Student: The target is an SCP2 sterol-binding domain-containing protein from Actinomycetota: MTTGTSERRRSPAAAFFDDLAGRGCEPLLKNVSGTIRFDLDDGGRVEHWSVSIDEGDVAVSHSRARADAVIRLAKSTFEGMIGGRVNAMAATLRGELVAEGDLSLMTMFQRVFPGPAGT

The starting binder is a nanobody: QVQLVESGGGLVQAGGSLRLSCAASGSISSIDQMGWYRQAPGKQREVVATSYSEGNLNYADSVKGRFTISRDNDKNTVDLQMNNLKPEDTADYYCRAAIEGDDYYSEAYWGQGTQVTVSS

Here is the predicted structure of the unmutated complex.
């Protein structure tokens, strides 16, 4: 029923990845396969989130598994992106993201970030 | 307990060179990344160069071609060779290491900083 709830008190980043994993197949990624690791830096720690995609089927883990692309950025910038307050392309052009590996994979993945209307 | 010890800062004329060195010591498991950051007066701290565990390197656009980061995994050191220094490179330079803690995180450690002053 209405319980819950330690999840809601965790960071918006954790909520995003949990939601993404819960979707199963993501249509925006149906022709996408590969692994992206997000390293989110809050100054005191670097959080590791690995997203594995197999023709749209998404799985998320916390491990530092090998990845086809590694995206590194401030945790606050990432949370702005998932909240629709920060445009991912603009952040990339400002040098706020460091991307390694298969950059086309990052380009295709960014489509899952919400638009300006979402939370 | 991890400690980062920096050395090599100082005063140099524009066009000159300096080499910064940073050594990590203590209970060091696996180092995810080591690098250099800087903060000039009135500005936010910015990344200068980072060396990642798989050998990948990243440089700020402003230092590409002039600065070279190098890392020695046996000694847990990272050095920054700074050539063709400019007055805008004047800043406090900080060593940072992110060291694997558990599955979810690497913990960041910072040195105390070393000042670089480039006079025109």
């Amino acid at each position: 029923m209405t319980t819950g709830t330690s999840e809601r008190r965790r960071s918006p980043a954790a909520a995003f990845f949990d939601d993404l994993a819960g979707r199963g197949c993501e249509p925006l990624l149906k022709n996408v396969s590969g692994t992206i690791r997000f390293d989110l830096d809050d100054g005191g720690r670097v959080e590791h989130w690995s997203v594995s995609i197999d023709e749209g089927d998404v799985a998320v883990s916390h491990s530092r598994a090998r990845a086809d692309a590694v995206i590194r950025l401030a945790k606050s910038t990432f949370e702005g992106m998932i909240g629709g307050r920060v445009n991912a392309m603009a952040a990339t052009l400002r040098g706020e993201l460091v991307a390694e590996g298969d950059l086309s994979l990052m380009t295709m993945f960014q489509r899952v970030f919400p638009g300006p209307a979402g939370t | 307990q991890v400690q980062l010890v920096e050395s090599g800062g100082g005063l140099v004329q524009a066009g000159g060179s300096l080499r910064l060195s940073c050594a990590a010591s203590g209970s060091i498991s696996s180092i995810d990344q080591m690098g250099w950051y800087r903060q000039a007066p009135g500005k936010q701290r910015e990344v200068v160069a980072t060396s990642y565990s798989e050998g990948n390197l990243n440089y700020a656009d402003s230092v590409k071609g002039r600065f070279t980061i190098s890392r020695d995994n046996d000694k847990n050191t990272v050095d920054l060779q700074m050539n063709n220094l400019k007055p805008e490179d004047t800043a406090d330079y900080y060593c940072r290491a992110a060291i694997e803690g558990d599955d979810y995180y690497s913990e960041a450690y910072w040195g105390q900083g070393t000042q670089v002053t480039v006079s025109s």

Where do they meet?

Tutor: Mostly along the target's strands. With each chain numbered sequentially, not by an antibody scheme, the binder's CDR3 residues Y104, S106 and A108 form backbone-to-backbone hydrogen bonds with target H48, V46 and G44, while Y105 lies against target R45 and E47. Salt bridges join binder D32 and E100 to target R64, binder R96 to target D41, and binder E107 to target R45. In CDR2, Y52, N56 and N58 rest on target R72, E100 and V98, respectively. All structures and outcomes here are computed, so any statement about binding is a prediction and not a measurement.

Student: What does Y104I do in the binder's CDR3?

Tutor: It is strongly disfavored by the calculation. The tyrosine lies against target H62, and the isoleucine variant cannot be placed with confidence. Losing the ring may matter in this loop, or the branched side chain may alter its shape.

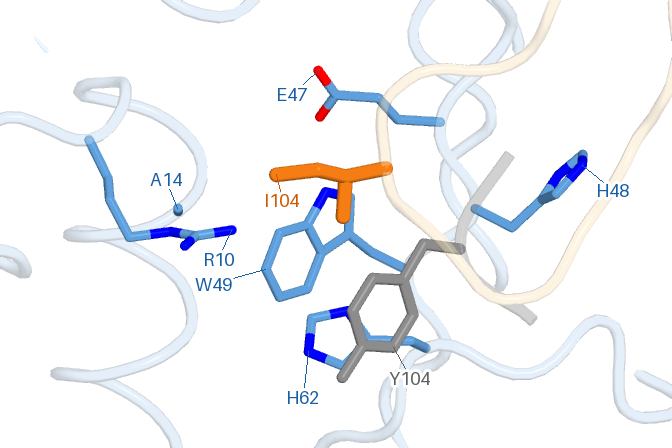
Y104I overlaid on the earlier pose near target H48 and H62, with the old side chain gray, the new one orange and target residues blue. Throughout, dashed lines are the polar contacts of just the one model drawn; the text goes by what most predictions agree on, which may be fewer bonds.

Student: What about Y104D+S106D?

Tutor: This is expected to be a much weaker binder. Both original residues hydrogen-bond to target H48, and no reliable pose emerges without them. New carboxylates near target D41 and E47 could be repelled, though the trial cannot separate the substitutions.

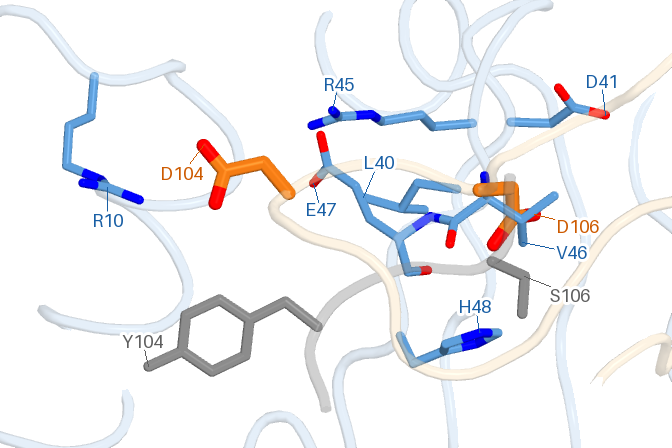
Y104D+S106D overlaid on the earlier pose near target D41, V46, E47 and H48.

Student: And Y104W?

Tutor: It is far inferior by the score. Tryptophan keeps an aromatic ring to offer target H62, yet the binder's placement becomes uncertain. Aromatic character alone is apparently not enough.

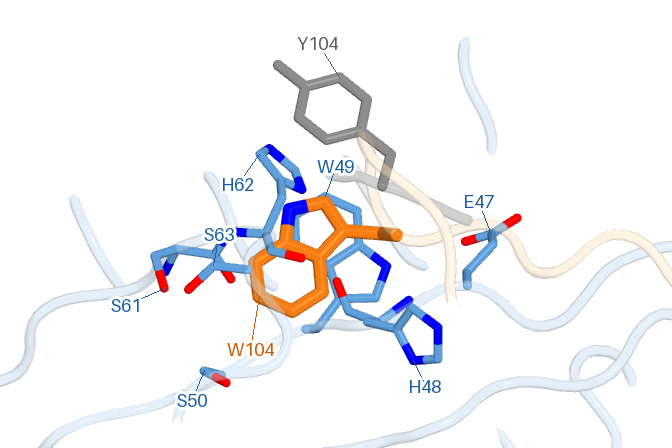
Y104W overlaid on the earlier pose near target H48, W49 and H62.

Student: How does E107D fare, further along CDR3?

Tutor: The modelled interface deteriorates sharply. Glutamate both leans on target R45 and forms a salt bridge with it, whereas the variant has no dependable pose. Aspartate keeps the charge but is one carbon shorter, so reach may be the problem.

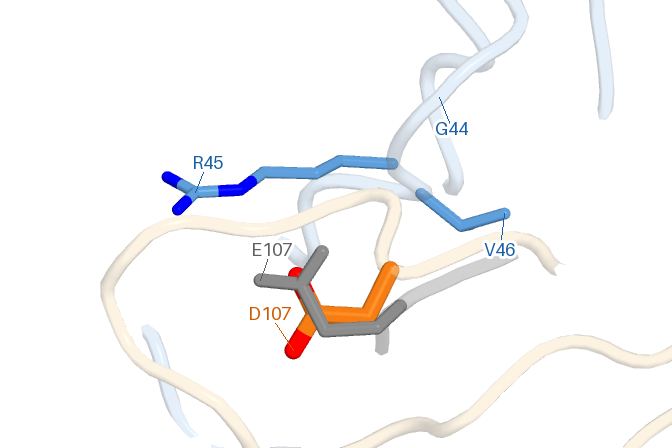
E107D overlaid on the earlier pose near target G44, R45 and V46.

Student: And E107G?

Tutor: It too is heavily disfavored by the calculation, with no trustworthy pose. Glycine has no side chain to pair with target R45, and its flexibility may loosen the neighboring backbone bonds. The starting design remains the baseline.

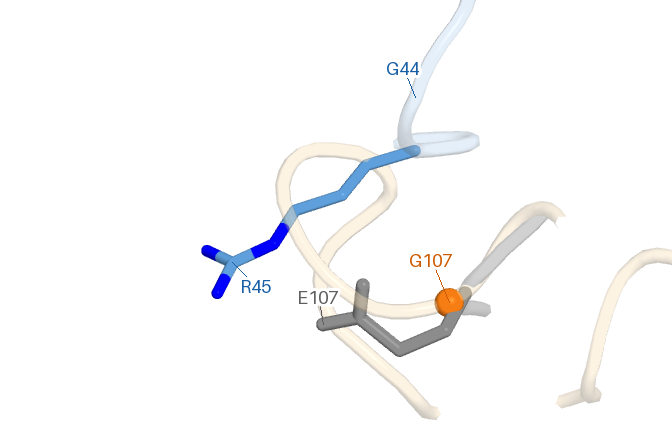
E107G overlaid on the earlier pose near target G44 and R45.

Student: What happens with G101V in CDR3?

Tutor: It is expected to be a stronger binder and becomes the baseline. Neither glycine nor valine touches the target consistently, and binder E107 even stops packing against target R45, so the contacts do not explain the gain. Valine might restrict the loop to a more useful shape.

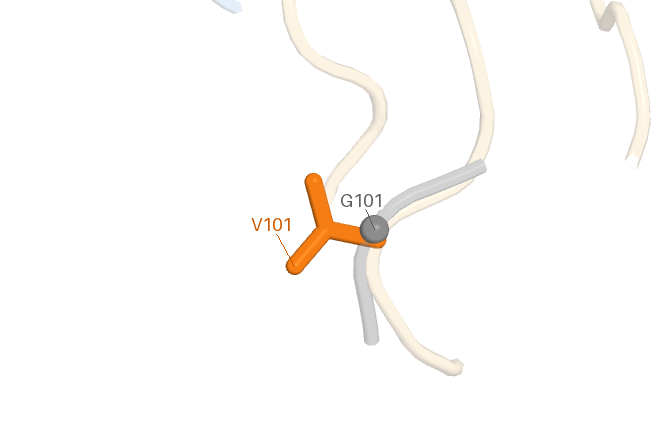
G101V, with no target residue near enough to be drawn.

Student: What does Y104K+S106N do?

Tutor: The pair is far inferior by the score. The baseline residues meet target V46, H48 and H62, but the variant's contacts are too uncertain to read. Asparagine may fit poorly where the small serine bonds to H48, and the lysine could also contribute.

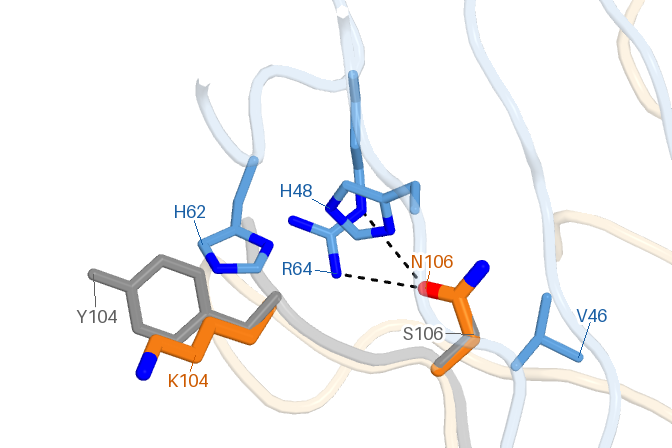
Y104K+S106N beside target V46, H48, H62 and R64.

Student: And D32S+S106P, in CDR1 and CDR3?

Tutor: The modelled interface deteriorates badly, leaving no convincing pose. Serine lacks the charge that D32 offers target R64, and proline lacks the amide hydrogen that backbone pairing with target V46 may need. Either loss could be responsible.

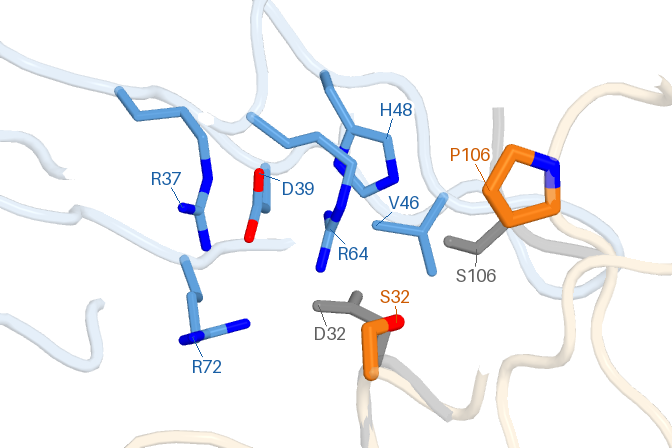
D32S+S106P overlaid on the earlier pose near target D39, V46, H48 and R64.

Student: How about D102S+Y104I?

Tutor: It is favored by the calculation, and both substitutions join G101V in the baseline. Binder position 102 goes from grazing target R64 to grazing H48. I104 keeps the tyrosine's backbone bond to target H48 and its packing against H62, while binder N56 loses contact with target E100. Since Y104I alone does so poorly in the starting design, its effect seems to depend on the residues at 101, 102 or both.

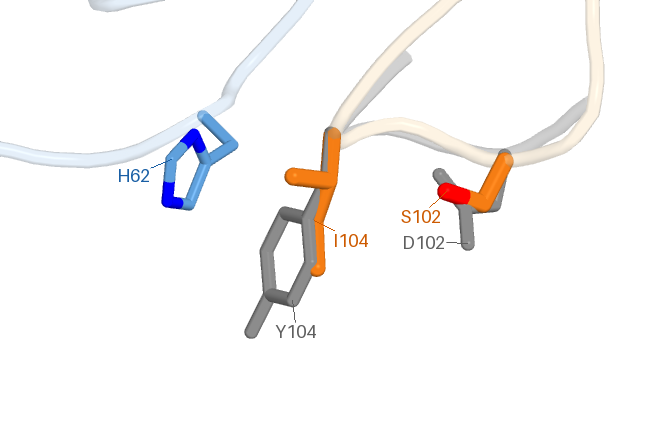
D102S+Y104I beside target H62.

Student: What comes of Y52D+A98W, in CDR2 and CDR3?

Tutor: It is expected to be a far weaker binder, and its placement is unresolved. Aspartate removes the ring lying against target R72. A98 only brushes target V46, but that need not mean there is room for tryptophan.

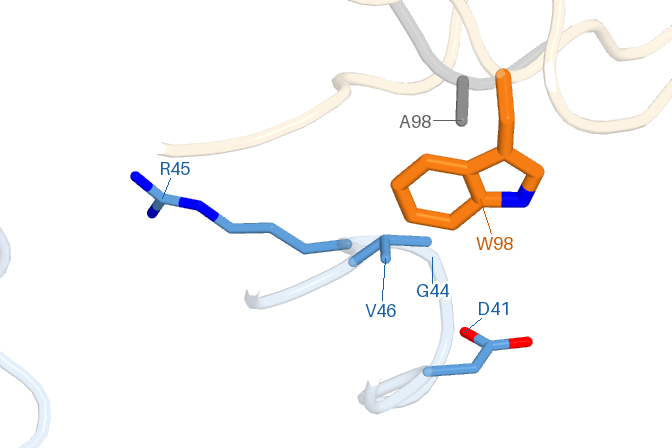
The A98W substitution beside target D41, G44, R45 and V46.

Student: And A98P alone?

Tutor: It is strongly disfavored by the calculation. Alanine's light touch on target V46 seems too small to explain this, and the variant gives no reliable contacts. Proline may distort the base of CDR3.

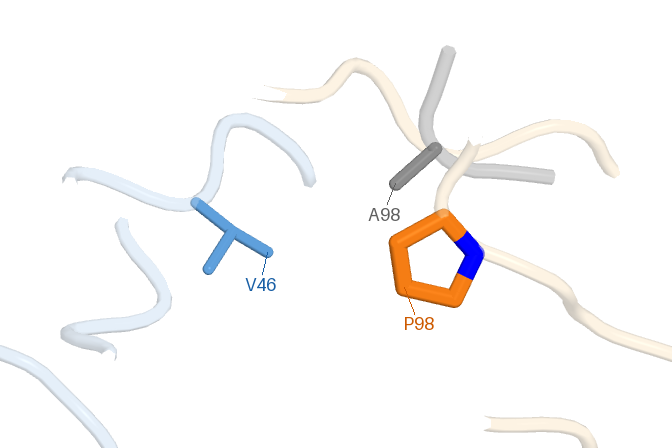
A98P beside target V46.

Student: What does D32I do?

Tutor: It is much inferior by the score, with no settled pose. The aspartate sits near the like-charged target D39 but also bridges to target R64. That salt bridge is plausibly worth more than relief from the repulsion, and a hydrocarbon side chain cannot replace it.

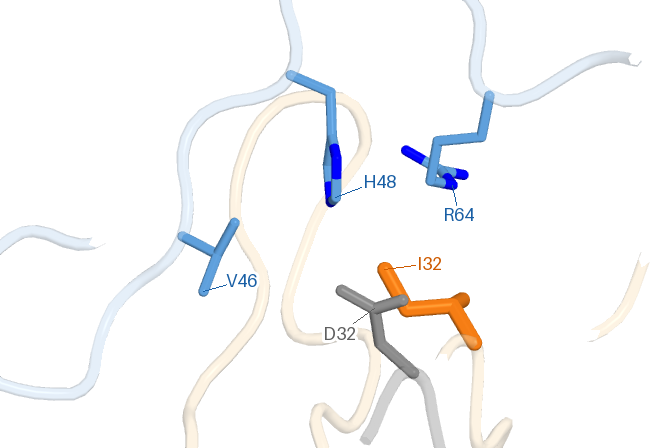
D32I beside target V46, H48 and R64.

Student: How does I104S+Y105R fare?

Tutor: The modelled interface deteriorates greatly. In the baseline these residues rest on target H62 and R45, and the variant cannot be positioned reliably. Serine offers less packing surface and arginine brings a positive charge toward R45, so both are suspects.

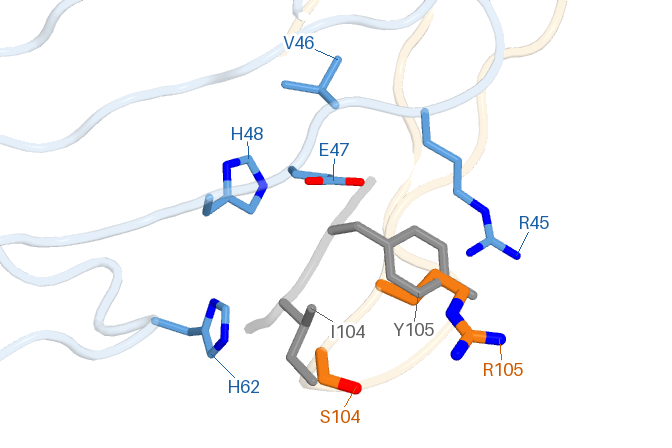
I104S+Y105R overlaid on the earlier pose near target R45, E47, H48 and H62.

Student: What about E54S in CDR2?

Tutor: The modelled interface improves, and E54S is carried into the baseline. The glutamate sits close to target E100, another negative charge, whereas serine hydrogen-bonds to it. Binder N56 also regains its contact with that target residue. Trading repulsion for a hydrogen bond is the likely benefit.

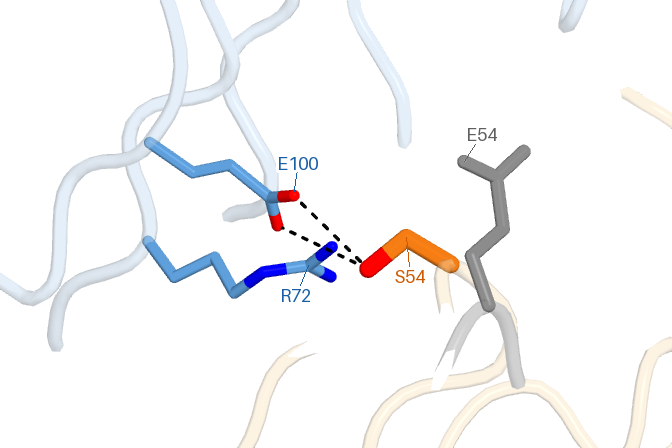
E54S beside target R72 and E100.

Student: And I104Q?

Tutor: It is about level by the score, so the baseline keeps I104. Glutamine makes the same backbone bond to target H48 and also lies against H62. In this version of the loop, the position apparently does not require a hydrophobic residue.

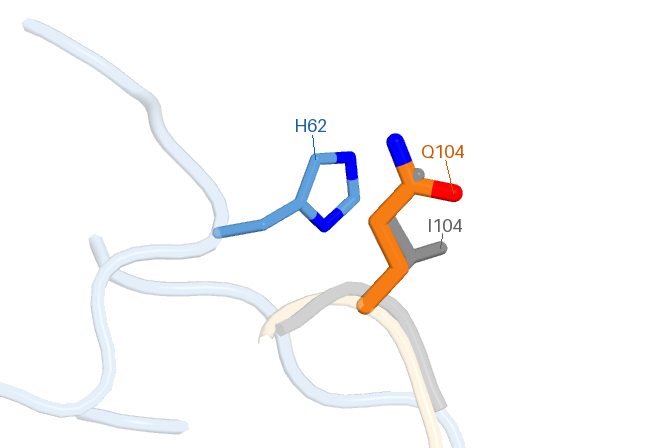
I104Q beside target H62.

Student: What does S106E do?

Tutor: It is expected to be a much weaker binder. Glutamate keeps the backbone bond to target V46 and gains a salt bridge with target R64, but it only presses against target H48 where serine forms a hydrogen bond. The new charge pair seems not to repay the lost bond or the extra bulk, perhaps because binder D32 and E100 already engage R64.

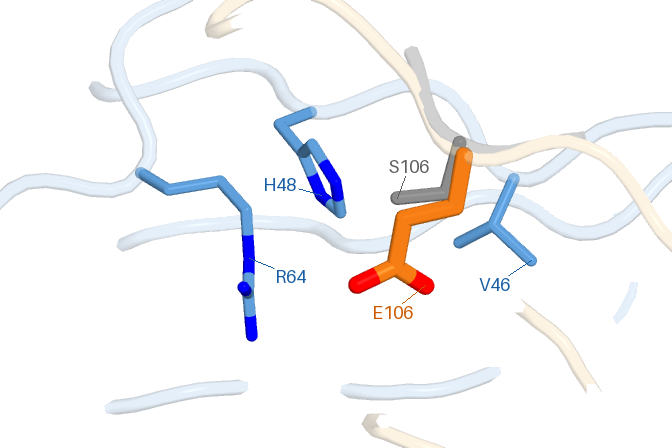
S106E beside target V46, H48 and R64.

Student: How about Y52I?

Tutor: It is heavily disfavored by the calculation. The baseline tyrosine spans target R72 and V98, and isoleucine yields no credible pose. A flat ring can lie along an arginine while covering a hydrophobic neighbor, which a shorter, branched side chain probably cannot match.

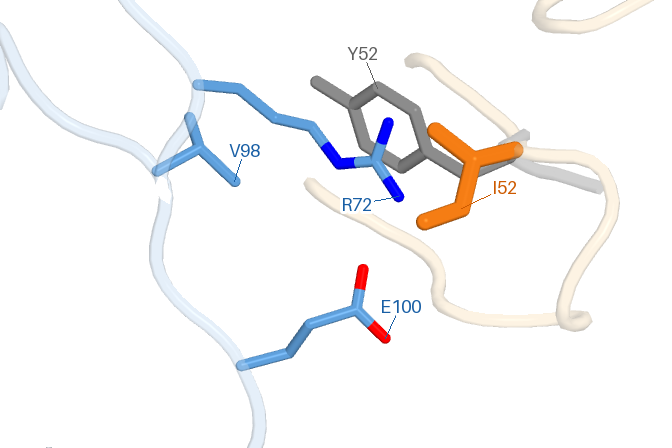
Y52I overlaid on the earlier pose near target R72, V98 and E100.

Student: And N58S, also in CDR2?

Tutor: The modelled interface is essentially unchanged, and the baseline keeps N58. Both side chains touch target V98, suggesting that this contact does not depend on the amide.

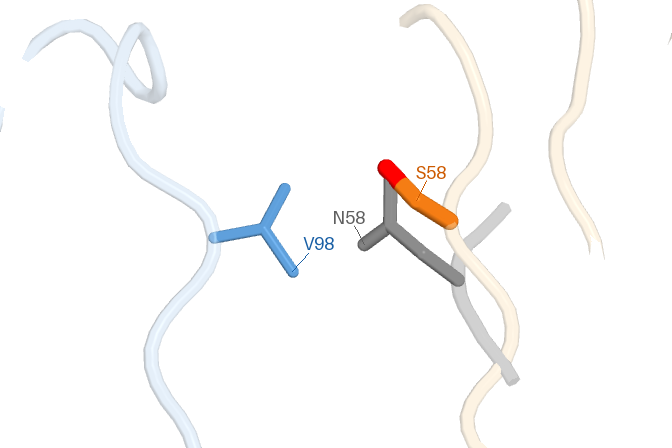
N58S beside target V98.

Student: What happens with S53K+S54D?

Tutor: It is far inferior by the score, and the binder shifts. Position 53 loses its faint contact with target R64, and position 54 hydrogen-bonds to the backbone of target R66 instead of to target E100. Binder D32 switches its salt bridge from target R64 to R37, and binder Q33 gains hydrogen bonds to target D39 and R72, but Y52 leaves target R72 and V98. Restoring an acid at 54 may drive the move, although the lysine cannot be ruled out.

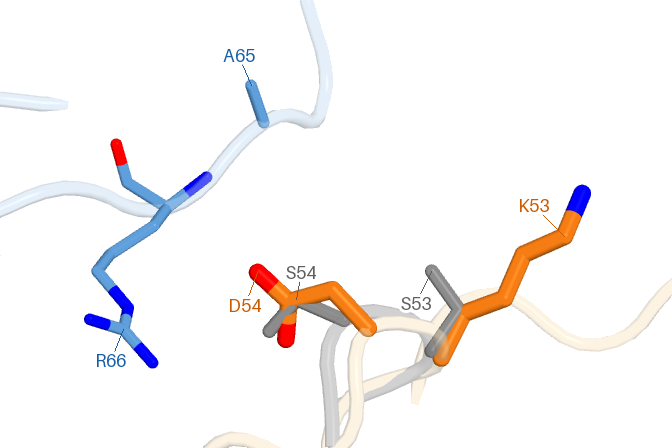
S53K+S54D near target A65 and R66, with the old binder overlaid on the new pose.

Student: Which design is best overall?

Tutor: The one carrying E54S+G101V+D102S+Y104I, which is far superior to the start by the score and has a confidently predicted interface. Its sequence is: QVQLVESGGGLVQAGGSLRLSCAASGSISSIDQMGWYRQAPGKQREVVATSYSSGNLNYADSVKGRFTISRDNDKNTVDLQMNNLKPEDTADYYCRAAIEVSDIYSEAYWGQGTQVTVSS

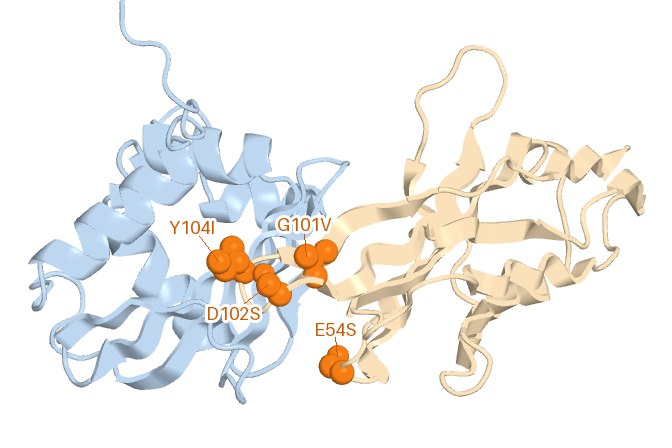
The whole final complex, with the target pale blue, the binder pale orange and the side chains that differ from the start as orange spheres.

Student: So what does this target want from a binder?

Tutor: The predictions favor a CDR3 whose backbone at 104, 106 and 108 pairs with target H48, V46 and G44. Position 106 does best as a small serine that hydrogen-bonds to target H48. Position 104 lies against target H62 and accepts isoleucine or glutamine when V101 and S102 are present, so residues with little direct contact appear to matter too. Y105 packs against and hydrogen-bonds to target R45, and D103 adds contact with target H62.

Around that stretch, they favor keeping acids at binder 32 and 100 for target R64, and R96 for target D41. Glutamate at binder 107 is preferred in the starting design, although it is not among the final contacts. In CDR2, they favor the Y52 ring across target R72 and V98, and a small, neutral hydrogen-bond donor at 54 facing target E100, while 58 takes asparagine or serine.

The predictions argue against acids at binder 54 or 106, proline at 98, and removing the charge at 32 or the ring at 52. They also suggest that a new salt bridge is a poor trade when it disturbs contacts that already fit.